# Notebook: a nanobody on a Paracoccaceae methyltransferase family protein

A tryptophan on a strand of the target is the landmark of this site. Around it lie a greasy patch from a neighboring helix and strand, several arginines and a lysine-bearing loop. The target is a methyltransferase family protein from Paracoccaceae, and the binder is a nanobody. Structures and binding effects alike are computed, most likely sensible guesses from a model that predicts structure, and nothing here has been measured.

Target sequence: MGIDLAAFDFLLRIVPALERKDRMVMLGRQSLHVAIPRLRNRADRLLDAYCPGLTLEALENANGGYAEPFFQRLGFDQVDSLDYSDFEGATLVHDLNTPLPKKLHRKYDLVFDGGTLEHVFDVKTALTNAYDLLAPGGSFIGISPGNNFFAHGFYQFSPDLVFSFWKRGMGCEVPECWVLPERPRDKPWQIFDPHETGHRVRVAGKMPAQRTYLAYVVHRPKRAKARSGVQQSDYTHRWAEDG

Starting nanobody: QVQLQESGGGLVQAGGSLTLSCAVSGLTIFTDALGWFRQAPGKEREFVAAISWITGKTYYTDSVKGRFTISRDNAKNTVFLQMNSLKPEDTAVYYCAADFRLDEDGNPIPSEWDYWGQGTQVTVSS

The two are predicted to dock like this:
């Protein structure tokens, strides 16, 4: 699994605007994976807009194609990676099915999941670990299987998990939540918290035929809030009549 | 959703100037550019000018280069088209548009525009 064009696009639109860029960690060590020639020009255009003077080729020629130079150029002083083994050369080794050691809590200004959480069976513990890694005021970016990833991992994630776990359960903000198609022929589509809109997220018959990510941004507040129980929204909310 | 509201159209003498404004709401992280198109009677809608919302880089069709200037005010979410040295052939309904994508050469791709304003009439008399 690597950072493909869709993930690259999303990261370039989000990461430059983050206020704090000291330490970050990738959940699963990521490589750059924009292999399709016609998409490489698109990646270079994004770089010209957000990181002038940087090319995709320069990033690929650094560090064996692993993504640390990309995040360093986006401003991070320290770029860690966390895997269950050191087979890919990760800087931290931990099984995300188990709670992280406290020395890793509140350490990172950015936690990035570009394709690991869907492979962790105890997803509640894995998500809690992702929260625990965040420094107060830090951000989590997730780019996860959303649709048409049949048999990819244990899970394809629903937007309601994001709003119910991160926002209501952990007291975080979710400023961005998107249907993000793998290929640019279909446009991304913003998802809003159904508790704020009063309407279910209804997508039956409207999803692109291609693989589609759930892409989102979470901000952890500087002050911790008490955790609450997590329930799927259909059991906790009255929906407005919406046709 | 992105909403676009044009203003500033009207009647002007050839050689005169006019400023169009487009108030924009509902921009997202995926809004790449904003621009202006125009449609004269009996003709197809044509590209006039665009500005990248991210970089501020500007693009113009050849017939308006040197006469028209596109600009933005990010604090007010407003895009402007300053039209100088107006000619009768500039007479058209001018539309603000958003969310277009550029090709590999940096040119607008007309079929990629999802959001359009209602249009504002510009009439240049001789």
């Amino acid at each position: 699994m690597g950072i493909d064009l869709a993930a690259f696009d999303f990261l370039l639109r989000i990461v430059p605007a983050l206020e704090r860029k000291d330490r970050m960690v990738m959940l699963g060590r990521q490589s750059l994976h924009v292999a399709i020639p016609r998409l490489r020009n698109r990646a270079d255009r994004l770089l010209d807009a957000y990181c002038p003077g940087l090319t995709l080729e320069a990033l690929e020629n650094a560090n064996g194609g692993y993504a640390e130079p990309f995040f360093q150029r986006l401003g991070f002083d320290q770029v860690d990676s966390l895997d269950y083994s050191d087979f890919e050369g990760a800087t931290l080794v931990h099984d995300l099915n188990t709670p992280l050691p406290k020395k890793l809590h509140r350490k990172y200004d950015l936690v990035f999941d570009g394709g690991t959480l869907e492979h962790v069976f105890d997803v509640k513990t894995a998500l809690t670990n992702a929260y625990d890694l965040l420094a107060p005021g830090g951000s989590f970016i997730g780019i996860s299987p959303g649709n048409n990833f049949f048999a990819h991992g244990f899970y394809q994630f629903s937007p309601d998990l994001v709003f119910s776990f991160w926002k209501r359960g952990m007291g975080c903000e979710v400023p961005e939540c998107w249907v993000l198609p793998e290929r640019p022929r279909d446009k991304p589509w913003q998802i809003f918290d159904p508790h704020e809109t009063g309407h279910r997220v209804r997508v039956a018959g409207k999803m692109p035929a291609q693989r589609t990510y759930l892409a989102y941004v979470v901000h952890r507040p500087k002050r911790a809030k008490a955790r609450s129980g997590v329930q799927q929204s259909d059991y906790t909310h009255r929906w407005a009549e919406d046709g | 959703q992105v909403q676009l509201q044009e203003s500033g159209g009207g009647l002007v003498q050839a050689g005169g100037s006019l400023t169009l404004s487009c108030a924009v709401s509902g921009l997202t992280i995926f809004t790449d550019a904003l621009g202006w198109f125009r449609q004269a009677p009996g003709k197809e809608r044509e590209f006039v000018a665009a500005i990248s919302w991210i970089t501020g880089k500007t693009y113009y069709t050849d017939s308006v280069k040197g006469r028209f200037t596109i600009s933005r005010d990010n604090a007010k979410n407003t895009v402007f088209l300053q039209m100088n040295s107006l000619k009768p052939e500039d007479t058209a309904v001018y539309y603000c548009a958003a969310d277009f994508r550029l090709d590999e050469d940096g040119n607008p791709i007309p079929s990629e525009w999802d959001y359009w304003g209602q249009g504002t009439q510009v009439t240049v008399s001789s």

Residues are numbered sequentially along each chain. The landmark is the target's W178. In the starting model, the binder's CDR1 does much of the work there: T28, I29 and F30 all touch W178, I29 and F30 also reach the target's F10, and D32 forms a salt bridge with the target's R13. In CDR2, I54 and T55 rest on the target's Y50 and A49. CDR3 lies along the target's R42, R45 and K187, where D114 makes a salt bridge with K187. Each variant below is compared with the parent sequence, meaning the best design so far.

## 1. F30V with D114N

This variant swaps F30V in CDR1 and D114N in CDR3. It is predicted to impair binding severely, so the parent sequence stays. F30 lies against the target's F10, R13, W178, L180 and P188, while D114 pairs its negative charge with K187. The model finds no trustworthy placement for the variant, so its new contacts are unknown. A likely reason is that valine covers less of the greasy patch and asparagine has no charge to offer K187, though the two effects cannot be separated.

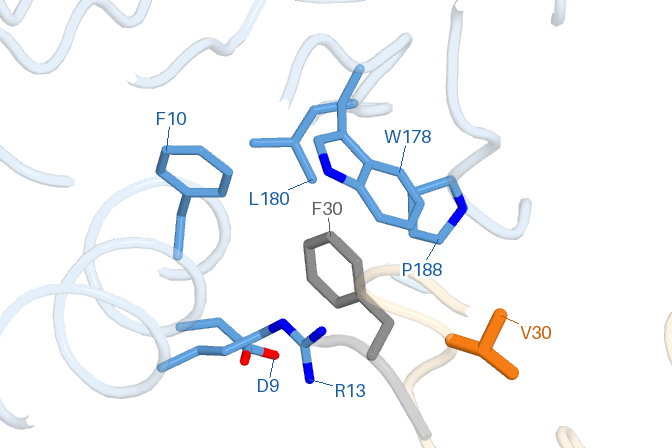
Close-up of F30V, with the old side chain gray, the new one orange and the target's D9, F10, R13, W178, L180 and P188 blue. In every panel, a dashed line is a polar contact in that particular model; a bond that most other predictions lack is treated as absent in the text.

## 2. T28M with R101A

Here the swaps are T28M in CDR1 and R101A in CDR3. Binding is predicted to be strongly impaired, and the parent sequence is kept. T28 touches the target's W178. R101 sits near the target's R42, a pairing of like charges, so removing it might look helpful. The contacts don't explain the loss, and the pose is too uncertain to show what replaced them.

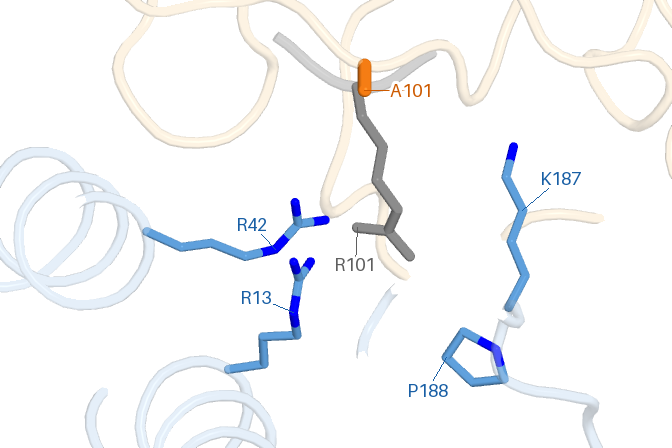
Close-up of R101A laid onto the earlier design's pose, with the target's R13, R42, K187 and P188.

## 3. F30Y with F100L

The variant combines F30Y in CDR1 with F100L in CDR3. It is predicted to improve binding clearly, and both swaps carry forward into the parent sequence. Y30 still lies on the target's F10, R13, W178 and P188, though the contact with L180 drops out. Position 100 has no steady target contact before or after. Tyrosine perhaps suits this mixed surface because it keeps the aromatic ring and adds a polar group, but F100L may share the credit.

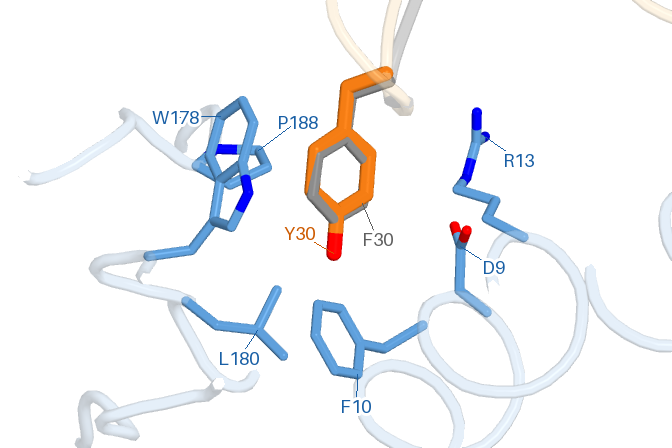
Close-up of F30Y, with the target's D9, F10, R13, W178, L180 and P188.

## 4. R101S with P110Q

Both swaps, R101S and P110Q, fall in CDR3. The variant is predicted to impair binding by a wide margin, and the parent sequence stands. In the starting model R101 is merely close to the target's R42, and P110 has no steady contact with the target. Nothing in those contacts accounts for so large a drop, and the model cannot place the variant reliably.

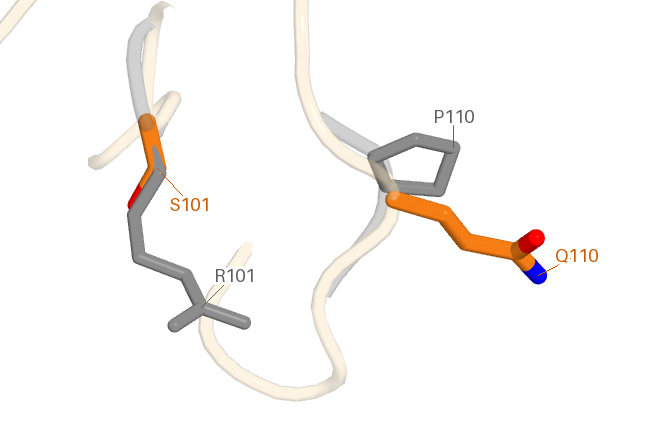
Close-up of R101S and P110Q laid onto the earlier design's pose, with no target residue near enough to be drawn.

## 5. D32L with S111Y

D32L changes CDR1 and S111Y changes CDR3. Together they are predicted to impair binding heavily, leaving the parent sequence as it was. D32 holds a salt bridge with the target's R13, whereas S111 only grazes K187. No dependable pose emerges for the variant. Leucine cannot answer the arginine's positive charge, which probably contributes, although the bulkier Y111 may matter too.

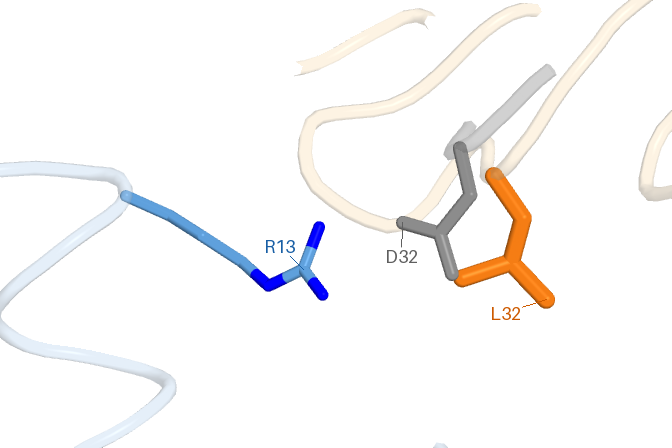
Close-up of D32L, with the target's R13.

## 6. T28I with W113E

The swaps are T28I in CDR1 and W113E in CDR3. This variant, too, is predicted to impair binding greatly, so neither swap is kept. T28 rests on the target's W178, and W113 lies against K187. Glutamate could in principle attract that lysine, but it gives up tryptophan's broad surface, a plausible cost. With no confident placement, the share owed to T28I stays open.

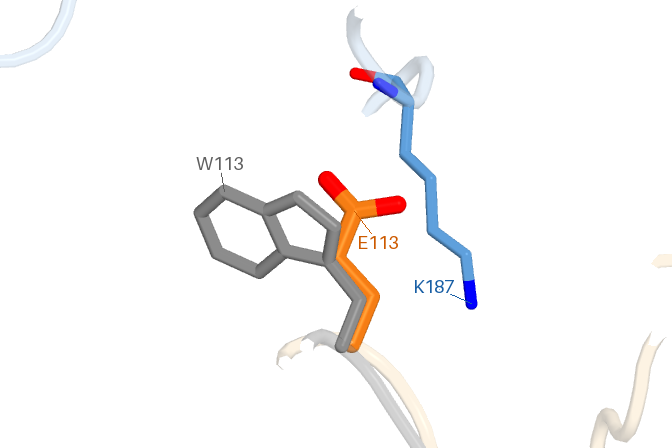
Close-up of W113E laid onto the earlier design's pose, with the target's K187.

## 7. I29F with Y30F

Two CDR1 neighbors change: I29F and Y30F. The pair is predicted to impair binding strongly, and the parent sequence remains. I29 nestles among the target's F10, R13, I14, E176 and W178, and its backbone hydrogen-bonds to R13. Y30 covers F10, R13, W178 and P188. The prediction loses the binding pose. Since the starting design is modelled in place with F30, the larger ring at position 29 is the likelier strain, though that remains an inference.

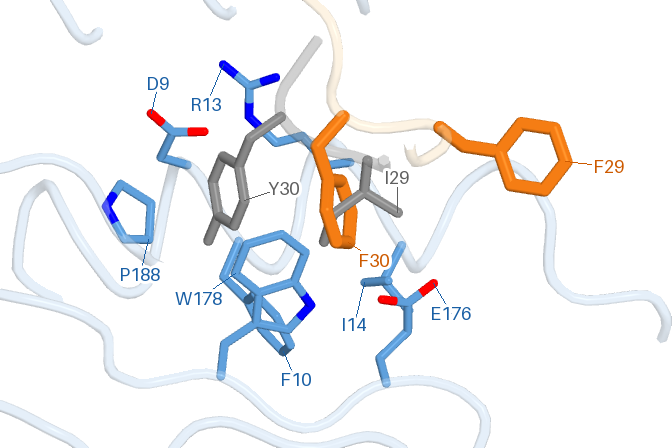
Close-up of Y30F and I29F laid onto the earlier design's pose, with the target's D9, F10, R13, I14, E176, W178 and P188.

## 8. Y30P with T55S

Y30P alters CDR1 and T55S alters CDR2. The result is predicted to impair binding severely, and the parent sequence is unchanged. Y30 spreads over the target's F10, R13, W178 and P188, and T55 touches A49. The new pose cannot be trusted. Proline lacks the aromatic ring, a probable weakness here, while the milder T55S swap removes only a methyl group and cannot be judged alone.

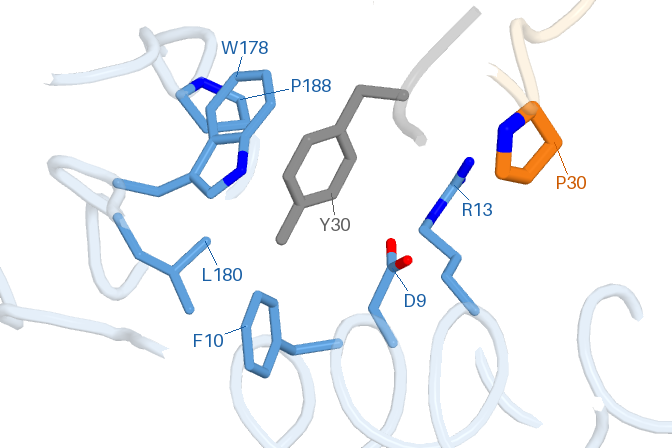
Close-up of Y30P laid onto the earlier design's pose, with the target's D9, F10, R13, W178, L180 and P188.

## 9. D32Y with E104Q

This variant carries D32Y in CDR1 and E104Q in CDR3. Binding is predicted to be impaired to a large degree, so the parent sequence holds. D32 bridges to the target's R13, while E104 makes only slight contact with R45. Both swaps remove a negative charge facing an arginine, which may explain the loss. The variant has no reliable pose in which to check this.

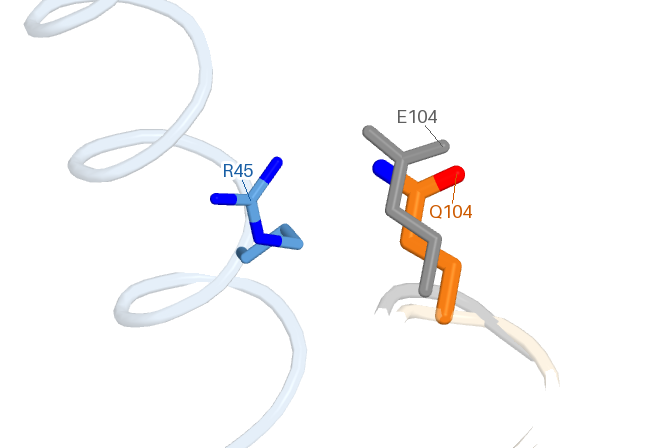
Close-up of E104Q laid onto the earlier design's pose, with the target's R45.

## 10. T28V with Y30F

T28V and Y30F both fall in CDR1. Together they are predicted to impair binding strongly, and the parent sequence is retained. T28 lies on the target's W178, and Y30 on F10, R13, W178 and P188. The model cannot seat the variant with confidence. Both swaps trade a hydroxyl for a purely greasy group, so lost polarity is one possible cause.

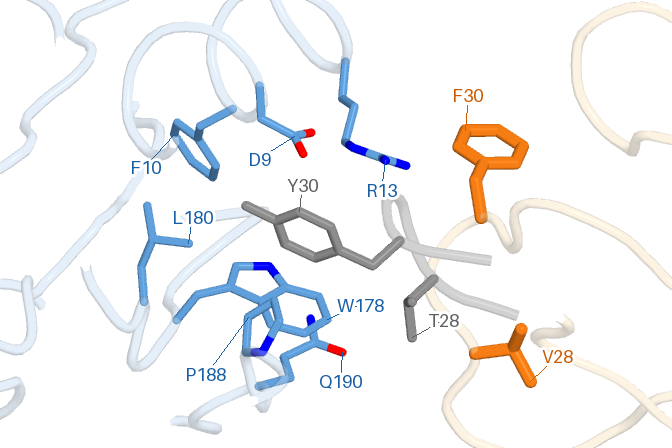
Close-up of Y30F and T28V laid onto the earlier design's pose, with the target's D9, F10, R13, W178, L180, P188 and Q190.

## 11. D99A with N107V

Both swaps, D99A and N107V, are in CDR3. The variant is predicted to improve binding clearly, and it becomes the parent sequence. Neither position has a steady target contact before or after. The pose shifts, however, and contacts appear elsewhere: the backbone of L100 hydrogen-bonds to the target's K187, while R101 forms a salt bridge with D9 and a side-chain hydrogen bond to the backbone of D186. The swaps may act indirectly by letting CDR3 settle differently, and their separate shares are unknown.

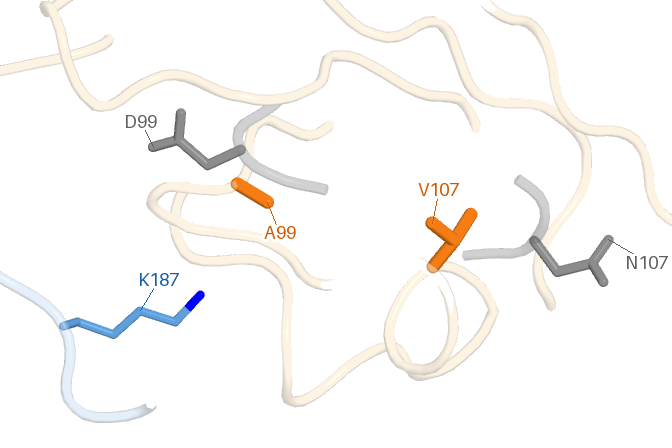
Close-up of D99A and N107V, with the target's K187.

## 12. D32G with D105A

D32G sits in CDR1 and D105A in CDR3. This variant is predicted to impair binding severely, and the parent sequence stays. In the shifted pose, D32 still bridges to the target's R13, and D105 now bridges to R185. Both swaps delete an acid facing an arginine, a likely cause of the loss, but the variant itself has no settled pose.

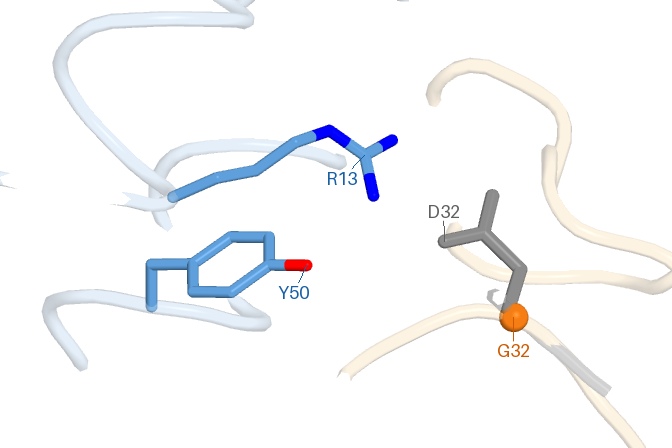
Close-up of D32G laid onto the earlier design's pose, with the target's R13 and Y50.

## 13. Y30A with D32T

The swaps are Y30A and D32T, both in CDR1. They are predicted to impair binding by a large amount, so the parent sequence is kept. Y30 touches the target's F10, R13, W178, L180 and P188, and D32 bridges to R13. Losing both the aromatic surface and the negative charge probably hurts, but the prediction gives no firm placement and cannot divide the blame.

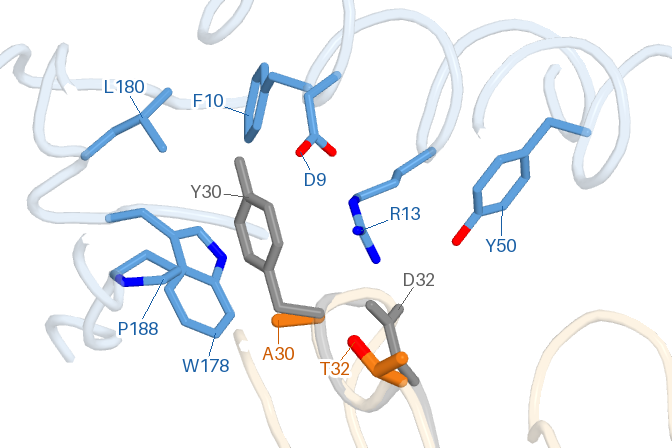
Close-up of Y30A and D32T laid onto the earlier design's pose, with the target's D9, F10, R13, Y50, W178, L180 and P188.

## 14. I29G with E112Y

I29G changes CDR1 and E112Y changes CDR3. Binding is predicted to be impaired severely, and the parent sequence survives intact. I29 fills space beside the target's F10, I14, E176 and W178, with a backbone hydrogen bond to R13. E112 reaches K187 through its own backbone. Glycine has no side chain to cover the greasy patch, a probable cost, while the part played by E112Y is unclear because no confident pose results.

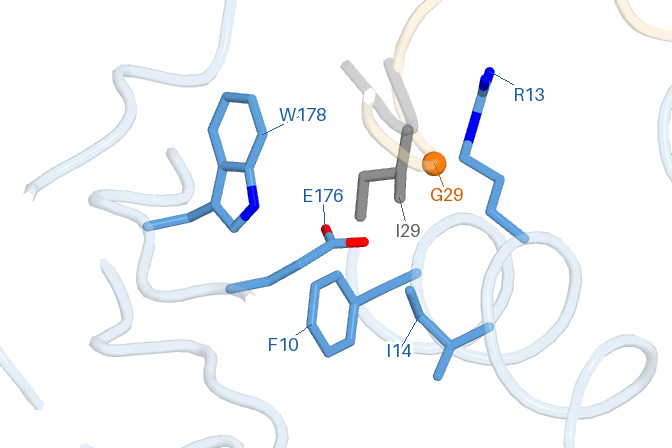
Close-up of I29G, with the target's F10, R13, I14, E176 and W178.

## 15. R101Y with D103Q

Both swaps, R101Y and D103Q, are in CDR3. The variant is predicted neither to improve nor to impair binding noticeably, and the parent sequence stays. R101 gives up its salt bridge with the target's D9 and its hydrogen bonds to the backbone of P184 and D186; Y101 instead lies on R42, P184, K187 and P188. D103 loses salt bridges with R42, R45 and R185, while Q103 hydrogen-bonds to R42 and touches P184. The new packing may offset the lost charge pairs.

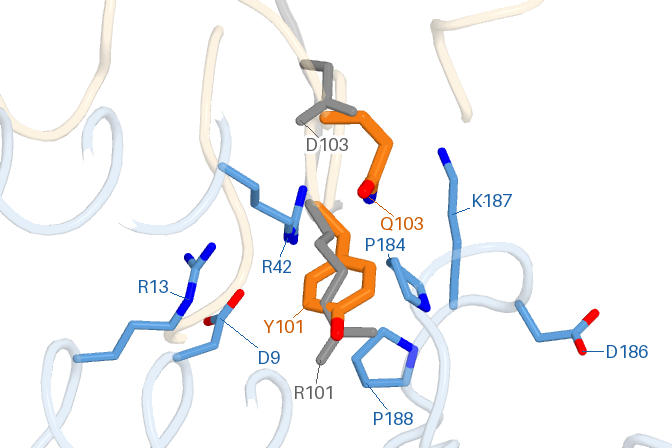
Close-up of R101Y and D103Q, with the target's D9, R13, R42, P184, D186, K187 and P188.

## The final design

The last parent sequence is the best overall. It carries F30Y, F100L, D99A and N107V, and is predicted to improve binding greatly over the start, with moderate confidence in the modelled interface.

Final nanobody: QVQLQESGGGLVQAGGSLTLSCAVSGLTIYTDALGWFRQAPGKEREFVAAISWITGKTYYTDSVKGRFTISRDNAKNTVFLQMNSLKPEDTAVYYCAAALRLDEDGVPIPSEWDYWGQGTQVTVSS

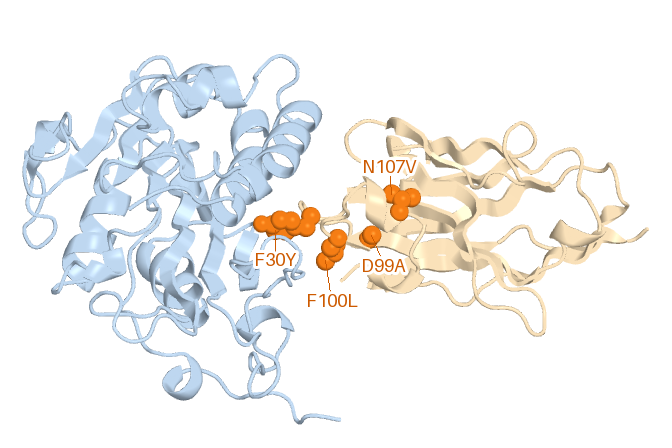
The whole final complex, with the target pale blue, the binder pale orange and the side chains that differ from the start shown as orange spheres.

## What this target wants from a binder

The predictions favor a CDR1 that covers the target's F10 and W178 while answering R13. Position 30 wants an aromatic side chain: tyrosine appears in the improved designs, while valine, proline and alanine all coincide with large losses. Phenylalanine serves in the starting design but fails in two later pairings, so its standing is uncertain. Position 29 favors isoleucine over the larger phenylalanine or the bare glycine.

At position 32, aspartate is the consistent choice opposite R13, since leucine, tyrosine, glycine and threonine all accompany severe losses. Threonine is the safe choice at position 28, where methionine, isoleucine and valine all fare badly. Every one of these swaps had a partner, so these are patterns rather than proofs.

In CDR3, acids suit the target's arginines and K187, and D105 and D114 are best left alone. The rule has limits: D103Q with R101Y costs nothing noticeable. At position 101, arginine or tyrosine can serve, whereas alanine and serine coincide with losses in the earlier pose. Positions 99, 100 and 107 show that residues without steady side-chain contact may still matter, perhaps through the loop's shape. Above all, the predictions advise against shrinking the CDR1 side chains over the greasy patch or removing the acid that faces R13.